The binder covered a patch of strands, loops and helix on a bacterial histidine phosphatase family protein, where nonpolar side chains lay among charged ones. All structures and binding outcomes were computed, and none was checked by experiment.

Target sequence: MKQFLTLMVVALFGLSACAAPKTDMPVAEASADLGIDGVYLVRHAEKTTSKDDPALTEAGEARAEVLADLLADKQLTHVHSSDTKRTRDTAAPLAERLGLDVELYDPSDLPAMAAKLKATPGRHLVVGHSNTTPQLTELLGGDGGTEIVEATEYDRLYWVTTSPDEPVVSYMTRFGTLYVADEK

Starting binder, a 63-residue minibinder: MIEVKLFGGKVVRITKEVLEEYQRKLKENIGGPITSLDDFLKATEIFIQLAREHPDQWEFVKQ

Folding the sequences together gives this model.
Amino acid sequence: MKQFLTLMVVALFGLSACAAPKTDMPVAEASADLGIDGVYLVRHAEKTTSKDDPALTEAGEARAEVLADLLADKQLTHVHSSDTKRTRDTAAPLAERLGLDVELYDPSDLPAMAAKLKATPGRHLVVGHSNTTPQLTELLGGDGGTEIVEATEYDRLYWVTTSPDEPVVSYMTRFGTLYVADEK
Amino acid sequence: MIEVKLFGGKVVRITKEVLEEYQRKLKENIGGPITSLDDFLKATEIFIQLAREHPDQWEFVKQ
């Protein structure tokens, strides 16, 4: 039988009476690090219209700081970026906060990057591009979803677990100023 | 066993017992829709812990 039950159905049917307290278990104990390795993936933040290696806009710089705030307590061990100003500058606030180097990767060889990530224990951030970020997510065993809208969509945060011999869990959420589908 | 796709990850096969325990723990620990990064990380931790505790009750889908 090749039919699946998607656990997203459970999440989508999380009903109505959500006012109840979540748990009496302490948050720190519930979120204790269980040695789960994985990769966070984002596209670079908002960029200028310059034709030569555009920098981040003020909105892009703000988004990079939101990313750093969001991930600062997620015990990241590695930060990766392709070699453009916009991707390096998106990665930089978190890397500086954590005292990590920004490691450069070749976005034209995503299978090699996926293999490196799977072979490197820890928790990684990878900053890429509208065309590479969903693709690398797929190569890690996650769901890249729809194409990123290049002109306006900068708000996806992917998470994919990479611990060997364990199930792959994947998730996409949004952060910072949200993408609005009808904007051009 | 039942085939499930965990938030867009690979398909795995699990027992009904593991699925029911996972759903129960989600309700107890999150109590509603999974909407924030922290909710998803908690859901991930719950599932991986169950998989570790019950190594005979899940498997990768064969090709």
């Amino acid at each position: 039988m090749k039919q699946f039950l998607t656990l997203m159905v459970v999440a989508l049917f999380g009903l109505s009476a959500c006012a109840a307290p979540k748990t009496d278990m302490p948050v720190a104990e519930a979120s204790a690090d269980l040695g789960i390795d994985g990769v966070y993936l984002v596209r670079h933040a908002e960029k200028t219209t310059s034709k030569d290696d555009p920098a981040l806009t003020e909105a892009g710089e703000a988004r990079a700081e939101v990313l750093a705030d969001l991930l600062a307590d997620k015990q990241l061990t590695h930060v990766h970026s392709s070699d453009t100003k916009r991707t390096r500058d998106t990665a930089a606030p978190l890397a500086e906060r954590l005292g990590l180097d920004v490691e450069l990767y070749d976005p034209s060889d995503l299978p090699a990057m996926a293999a490196k990530l799977k072979a490197t224990p820890g928790r990684h951030l990878v900053v890429g591009h509208s065309n590479t970020t969903p693709q690398l997510t797929e190569l890690l065993g996650g769901d890249g979803g729809t194409e990123i809208v290049e002109a306006t969509e900068y708000d996806r945060l992917y998470w994919v677990t990479t611990s060997p011999d364990e199930p792959v869990v994947s998730y996409m959420t949004r952060f910072g100023t949200l993408y609005v589908a009808d904007e051009k | 066993m039942i085939e499930v796709k965990l938030f867009g990850g690979k398909v795995v096969r699990i027992t009904k017992e593991v699925l029911e325990e996972y759903q129960r723990k989600l309700k107890e620990n999150i109590g509603g829709p999974i909407t924030s990064l922290d909710d998803f990380l908690k859901a991930t931790e719950i599932f991986i812990q169950l998989a570790r505790e019950h190594p005979d009750q899940w498997e990768f889908v064969k090709q």

At the start, the binder's second helix lay across target I36, K74, W159 and P167 to Y171, and its first strand paired with the target's N-terminal segment. Each round applied swaps to the best binder so far, the current lead.

## Round 1

Swapping K to R at position 5, L to M at 37 and T to M at 44 severely undermined the predicted interaction. No reliable complex emerged. Binder K5 had made backbone hydrogen bonds, T44 had touched target V169, and L37 had nestled among target Y40, L70, K74, L157 and Y171. Methionine may have fitted either helix site poorly.

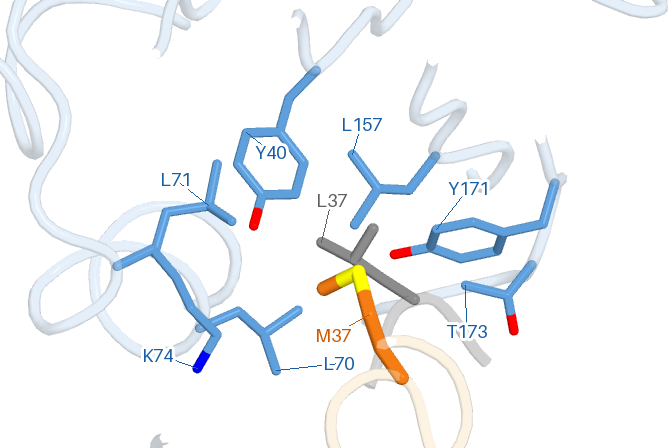
L to M at 37 near target Y40, L70 and L157, with the old side chain gray, the new one orange and target residues blue. Here and below, any dashes link polar atoms that lie close in one sampled model; the description keeps to bonds found in a majority of the models.

## Round 2

In the model, P to A at position 33, L to Y at 37 and F to L at 40 left the binder far worse at binding. Its placement became uncertain. Binder P33 had lacked stable contacts, while L37 and F40 had both met target Y171. Tyrosine was possibly too bulky for the leucine's pocket.

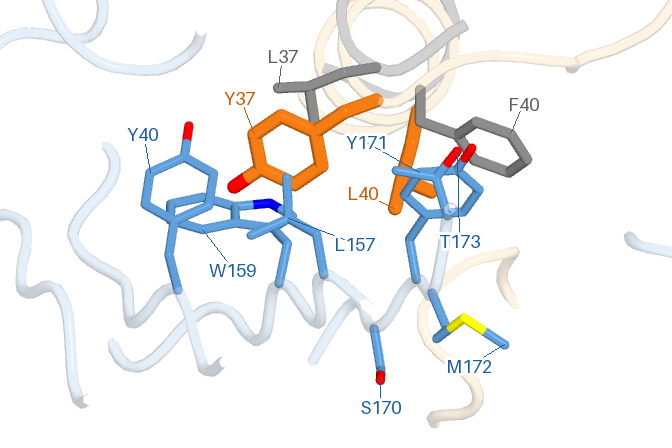
L to Y at 37 and F to L at 40, overlaid on the earlier pose near target Y40, L157 and Y171.

## Round 3

With F to K at position 60, predicted affinity rose, and this variant became the current lead. The phenylalanine had rested on target D165 and E166, whereas lysine only grazed E166. As the binder shifted, its I48 reached target E166 and its W58 reached D165. This acidic loop probably suited a polar neighbor better than a bare phenyl ring.

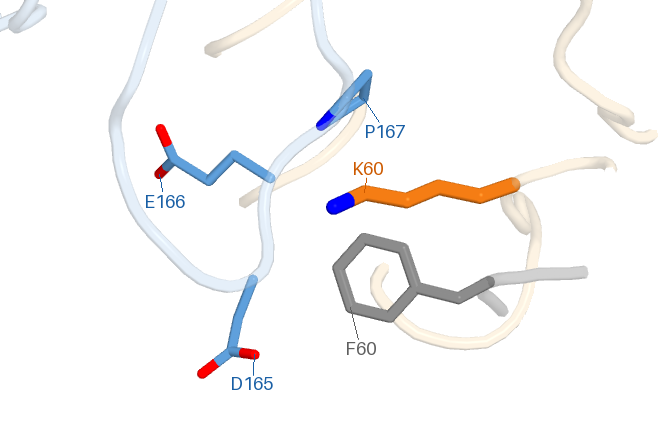
F to K at 60 beside target D165, E166 and P167.

## Round 4

Swapping E to Q at position 28 left the modelled interaction undisturbed, and the lead was kept. This first-helix residue had only brushed target T23 and made no lasting contact as glutamine, so its charge apparently mattered little.

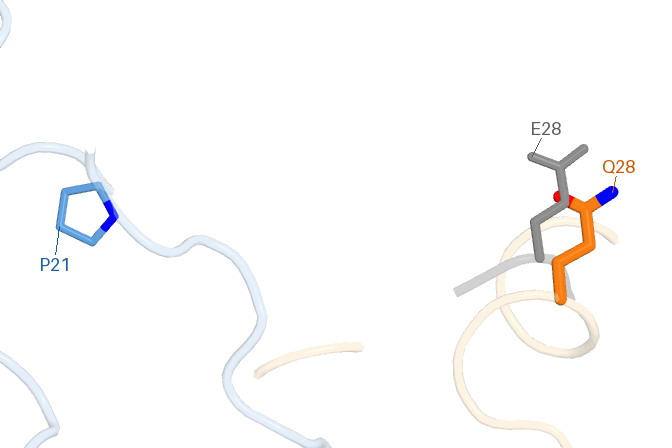
E to Q at 28 near target P21.

## Round 5

Y to F at position 22, K to R at 27 and P to D at 33 appeared to make the binder no better or worse in the model, and were not retained. Binder K27 had skimmed target P21, but otherwise these positions lacked stable target contacts before and after.

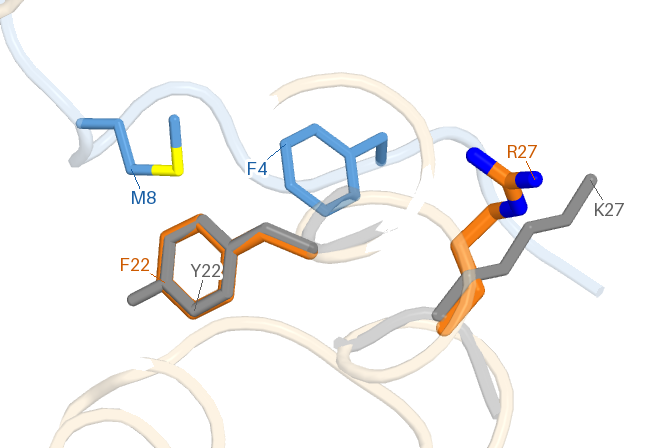
K to R at 27 and Y to F at 22 near target F4 and M8, with the old binder overlaid on the new pose.

## Round 6

With E to R at position 45, predicted affinity held, and the lead stood. Both side chains leaned on target I36, suggesting that this second-helix site used their nonpolar stems and was indifferent to charge.

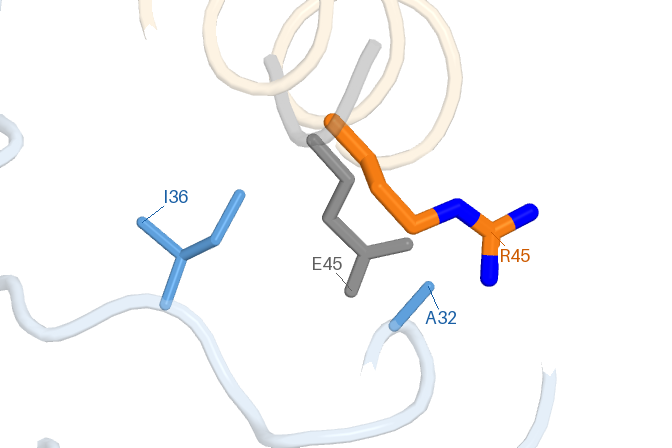
E to R at 45 beside target A32 and I36.

## Round 7

Swapping L to M at position 41, R to L at 52 and W to F at 58 badly undermined the predicted interaction. The model found no dependable arrangement. Binder L41 had lain against target K74 and W159, and W58 against D165 to P167. Binder R52 had formed a salt bridge with target E166 and a hydrogen bond to the L34 backbone. Leucine could supply neither, a plausible but unisolated cause.

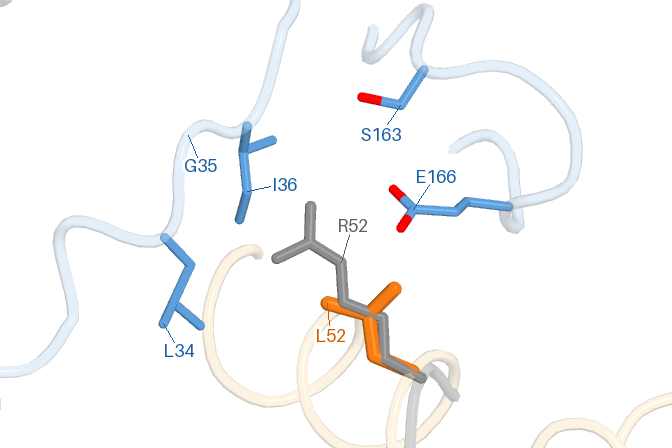
R to L at 52, overlaid on the earlier pose near target L34, G35 and E166.

## Round 8

In the model, L to I at position 6, I to V at 14 and K to Q at 60 left the binder better at binding, and all three entered the current lead. Binder Q60 lay against target V168 and hydrogen-bonded to its backbone, as a neutral amide readily can. Binder I6 firmed up a marginal contact with target V169, while position 14 stayed off the interface. Binder V12 and F47 also gained target P167 and V169, respectively. No swap could be credited alone.

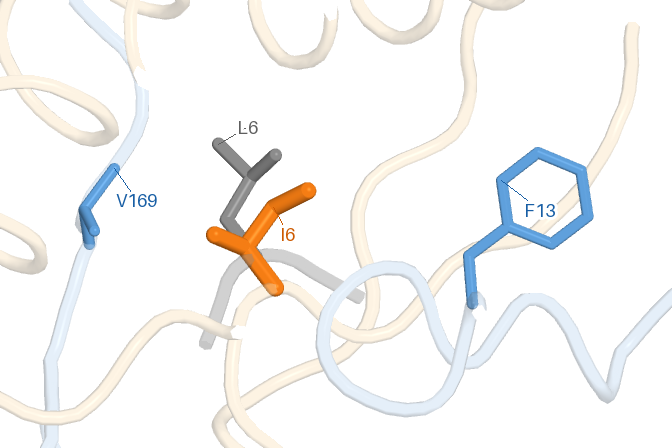
L to I at 6 near target F13 and V169.

## Round 9

With F to L at position 40 and E to P at 45, predicted affinity fell sharply. Binder L40 kept target Y171 and added W159, while position 45 moved from target I36 to L34. Binder L37 lost target K74 and L157. Proline lacks the backbone NH that a helix needs, so it may have distorted this one.

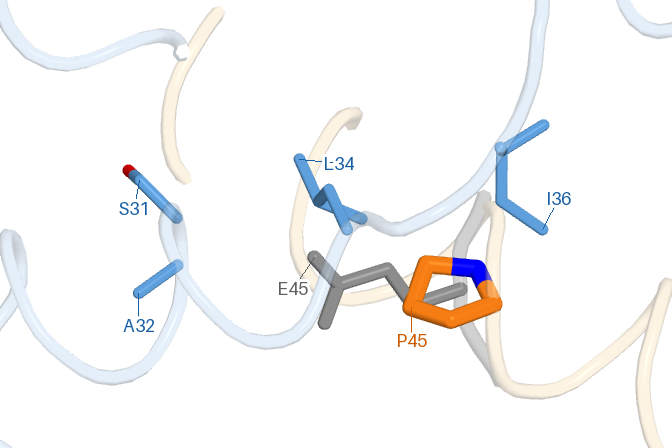
E to P at 45 near target L34 and I36.

## Round 10

Swapping E to M at position 3 left the computed interaction essentially unchanged, and it was not adopted. The first-strand glutamate had touched target F4 and methionine found no regular partner, so that contact seemed dispensable.

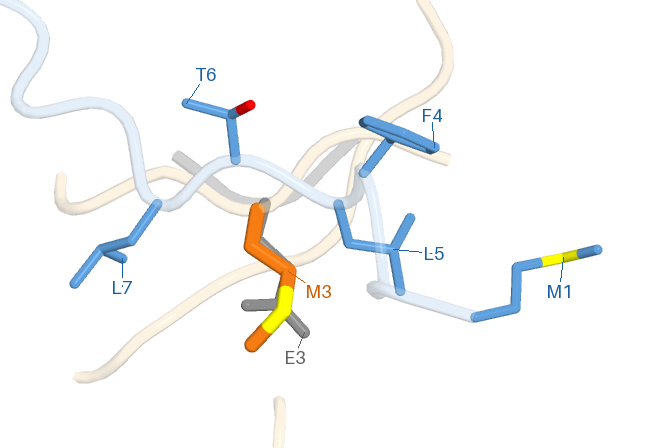
E to M at 3 near target F4 and L5.

## Round 11

K to E at position 10, L to F at 37 and R to E at 52 made the binder far worse at binding in the model. No credible complex remained. Binder K10 and R52 had formed salt bridges with target E138 and E166, so the reversals probably turned attraction into repulsion. Phenylalanine may also have crowded the pocket around binder L37.

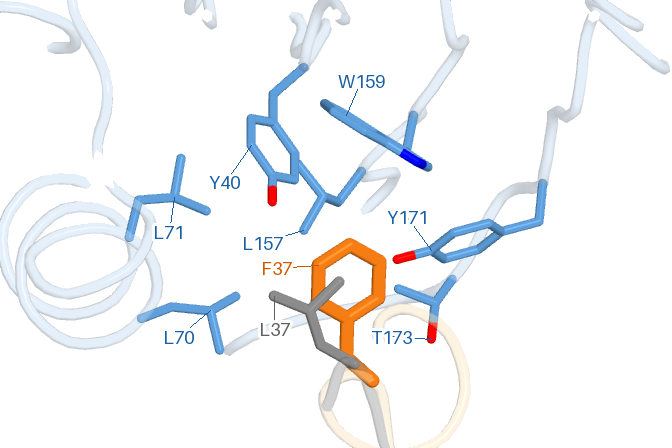
L to F at 37, overlaid on the earlier pose near target Y40, L70 and L157.

## Round 12

With I to L at position 2, E to D at 3 and G to W at 8, predicted affinity fell. In a loop, binder W8 gained backbone hydrogen bonds with target D143 and S170 and rested on Y171 and M172. Positions 2 and 3, however, let go of target L5 and F4. The contacts did not reveal which change cost most.

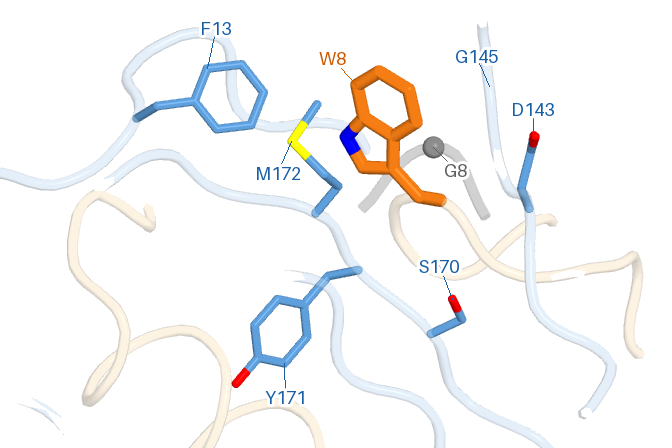
G to W at 8 near target D143, S170, Y171 and M172.

## Round 13

Swapping F to D at position 40 and F to R at 47 greatly weakened the predicted interaction. The binder could no longer be placed reliably. Its F40 had covered target Y171, and its F47 target P167 and V169. Burying charges against these largely nonpolar partners was probably costly.

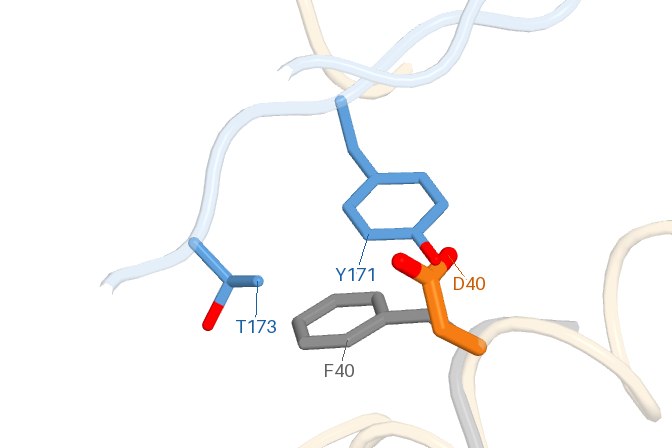
F to D at 40, overlaid on the earlier pose near target Y171 and T173.

## Round 14

In the model, I to W at position 2, I to Y at 6 and Q to Y at 60 left the binder worse at binding. Binder W2 and Y6 kept target L5 and V169, and Y60 hydrogen-bonded to the target backbone at E166 and V168. However, binder K10 lost its salt bridge to target E138, and L37 lost target K74. The larger rings may have nudged the binder out of place.

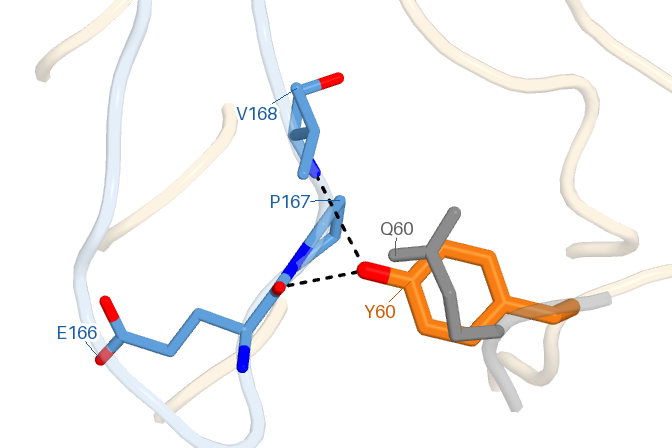
Q to Y at 60 beside target E166, P167 and V168.

## Round 15

With G to S at position 8, predicted affinity held, and the lead was unchanged. Glycine had barely reached target D143, whereas binder S8 formed backbone hydrogen bonds with target D143 and S170. Binder F47 lost target V169, perhaps offsetting the gain. As in round 12, these bonds came with no net benefit.

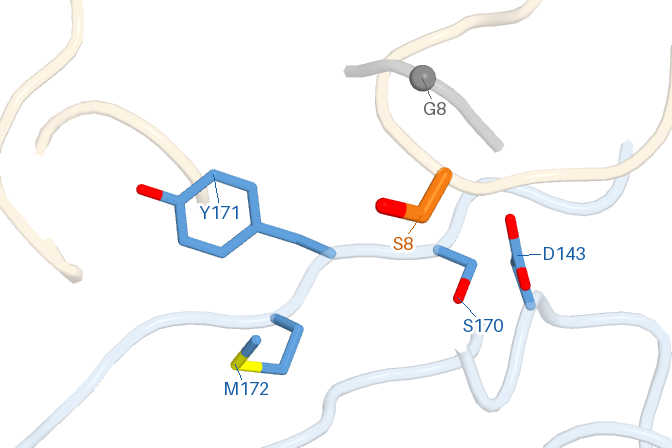
G to S at 8 near target D143 and S170.

## Round 16

Swapping L to F at position 41, E to N at 45 and F to W at 47 strongly undermined the modelled interaction. No trustworthy complex formed. Binder L41 had met target K74 and W159, E45 had met I36, and F47 had met P167 and V169. Enlarging two closely packed side chains may have kept the helix from seating.

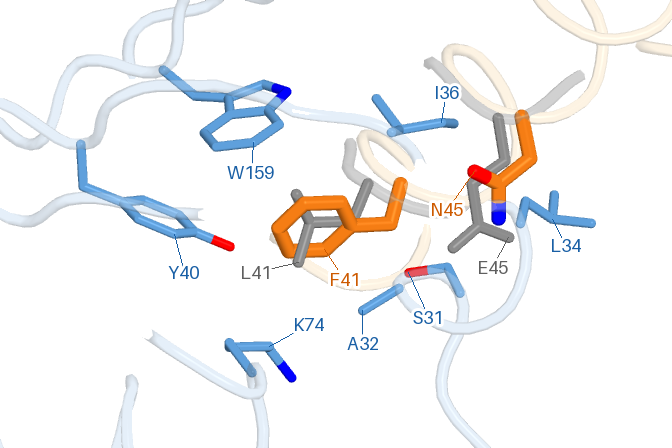
L to F at 41 and E to N at 45 near target I36, K74 and W159.

## Round 17

I to L at position 6 and F to A at 40 appeared to improve binding in the model, and both entered the current lead. The restored binder L6 lost target V169, while A40 still touched target Y171. In the shifted pose, binder I34 replaced L37 against that tyrosine, binder Y22 hydrogen-bonded to it, and binder K10 bonded to the target G142 backbone. Alanine may have made room for Y171, although its effect was not isolated.

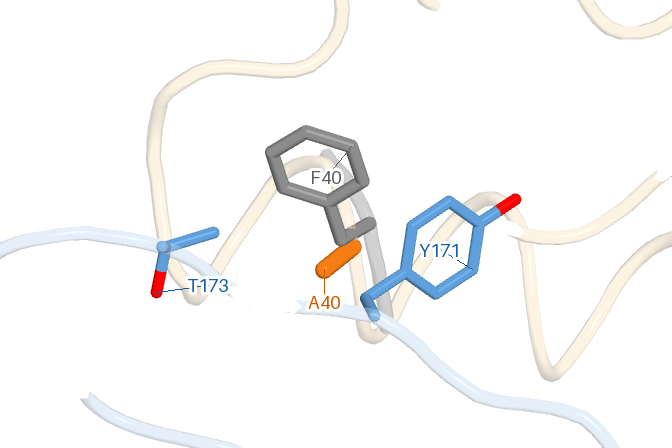
F to A at 40 beside target Y171 and T173.

## What the predictions favored

The best design overall came from round 17. It had a confidently modelled interface and was predicted to bind far better than the start, from which it differed by I to V at 14, F to A at 40 and F to Q at 60.

Final binder: MIEVKLFGGKVVRVTKEVLEEYQRKLKENIGGPITSLDDALKATEIFIQLAREHPDQWEQVKQ

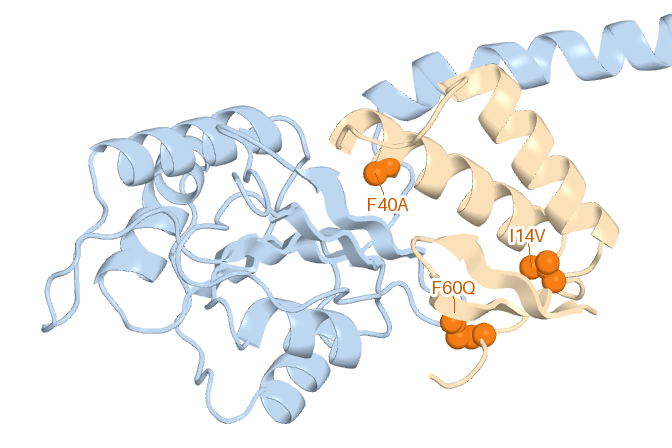
The final complex, with the target pale blue, the binder pale orange and side chains differing from the start as orange spheres.

The predictions favored a snug, mostly nonpolar second helix. Binder L37 and L41 covered target Y40, L70, K74, L157 and W159, while binder T44, F47, I48 and A51 covered target I36, W159, P167 and V169. A small alanine at binder 40 accompanied the best result, with target Y171 surrounded by binder F7, Y22, I34 and A43.

Around this core, the models favored positive side chains at binder 10 and 52 for target E138 and E166, and an acid at 38 for target K74. Binder W58 lay along the target's acidic loop, beside a polar residue at 60, where glutamine bonded to the target V168 backbone. Binder positions 3, 28 and 45 each tolerated a change of charge.

Changes to avoid, all inferred from combined swaps, were replacing binder L37 or L41, placing charges at 40 and 47, removing the positive charges at 10 and 52, and putting proline within the second helix.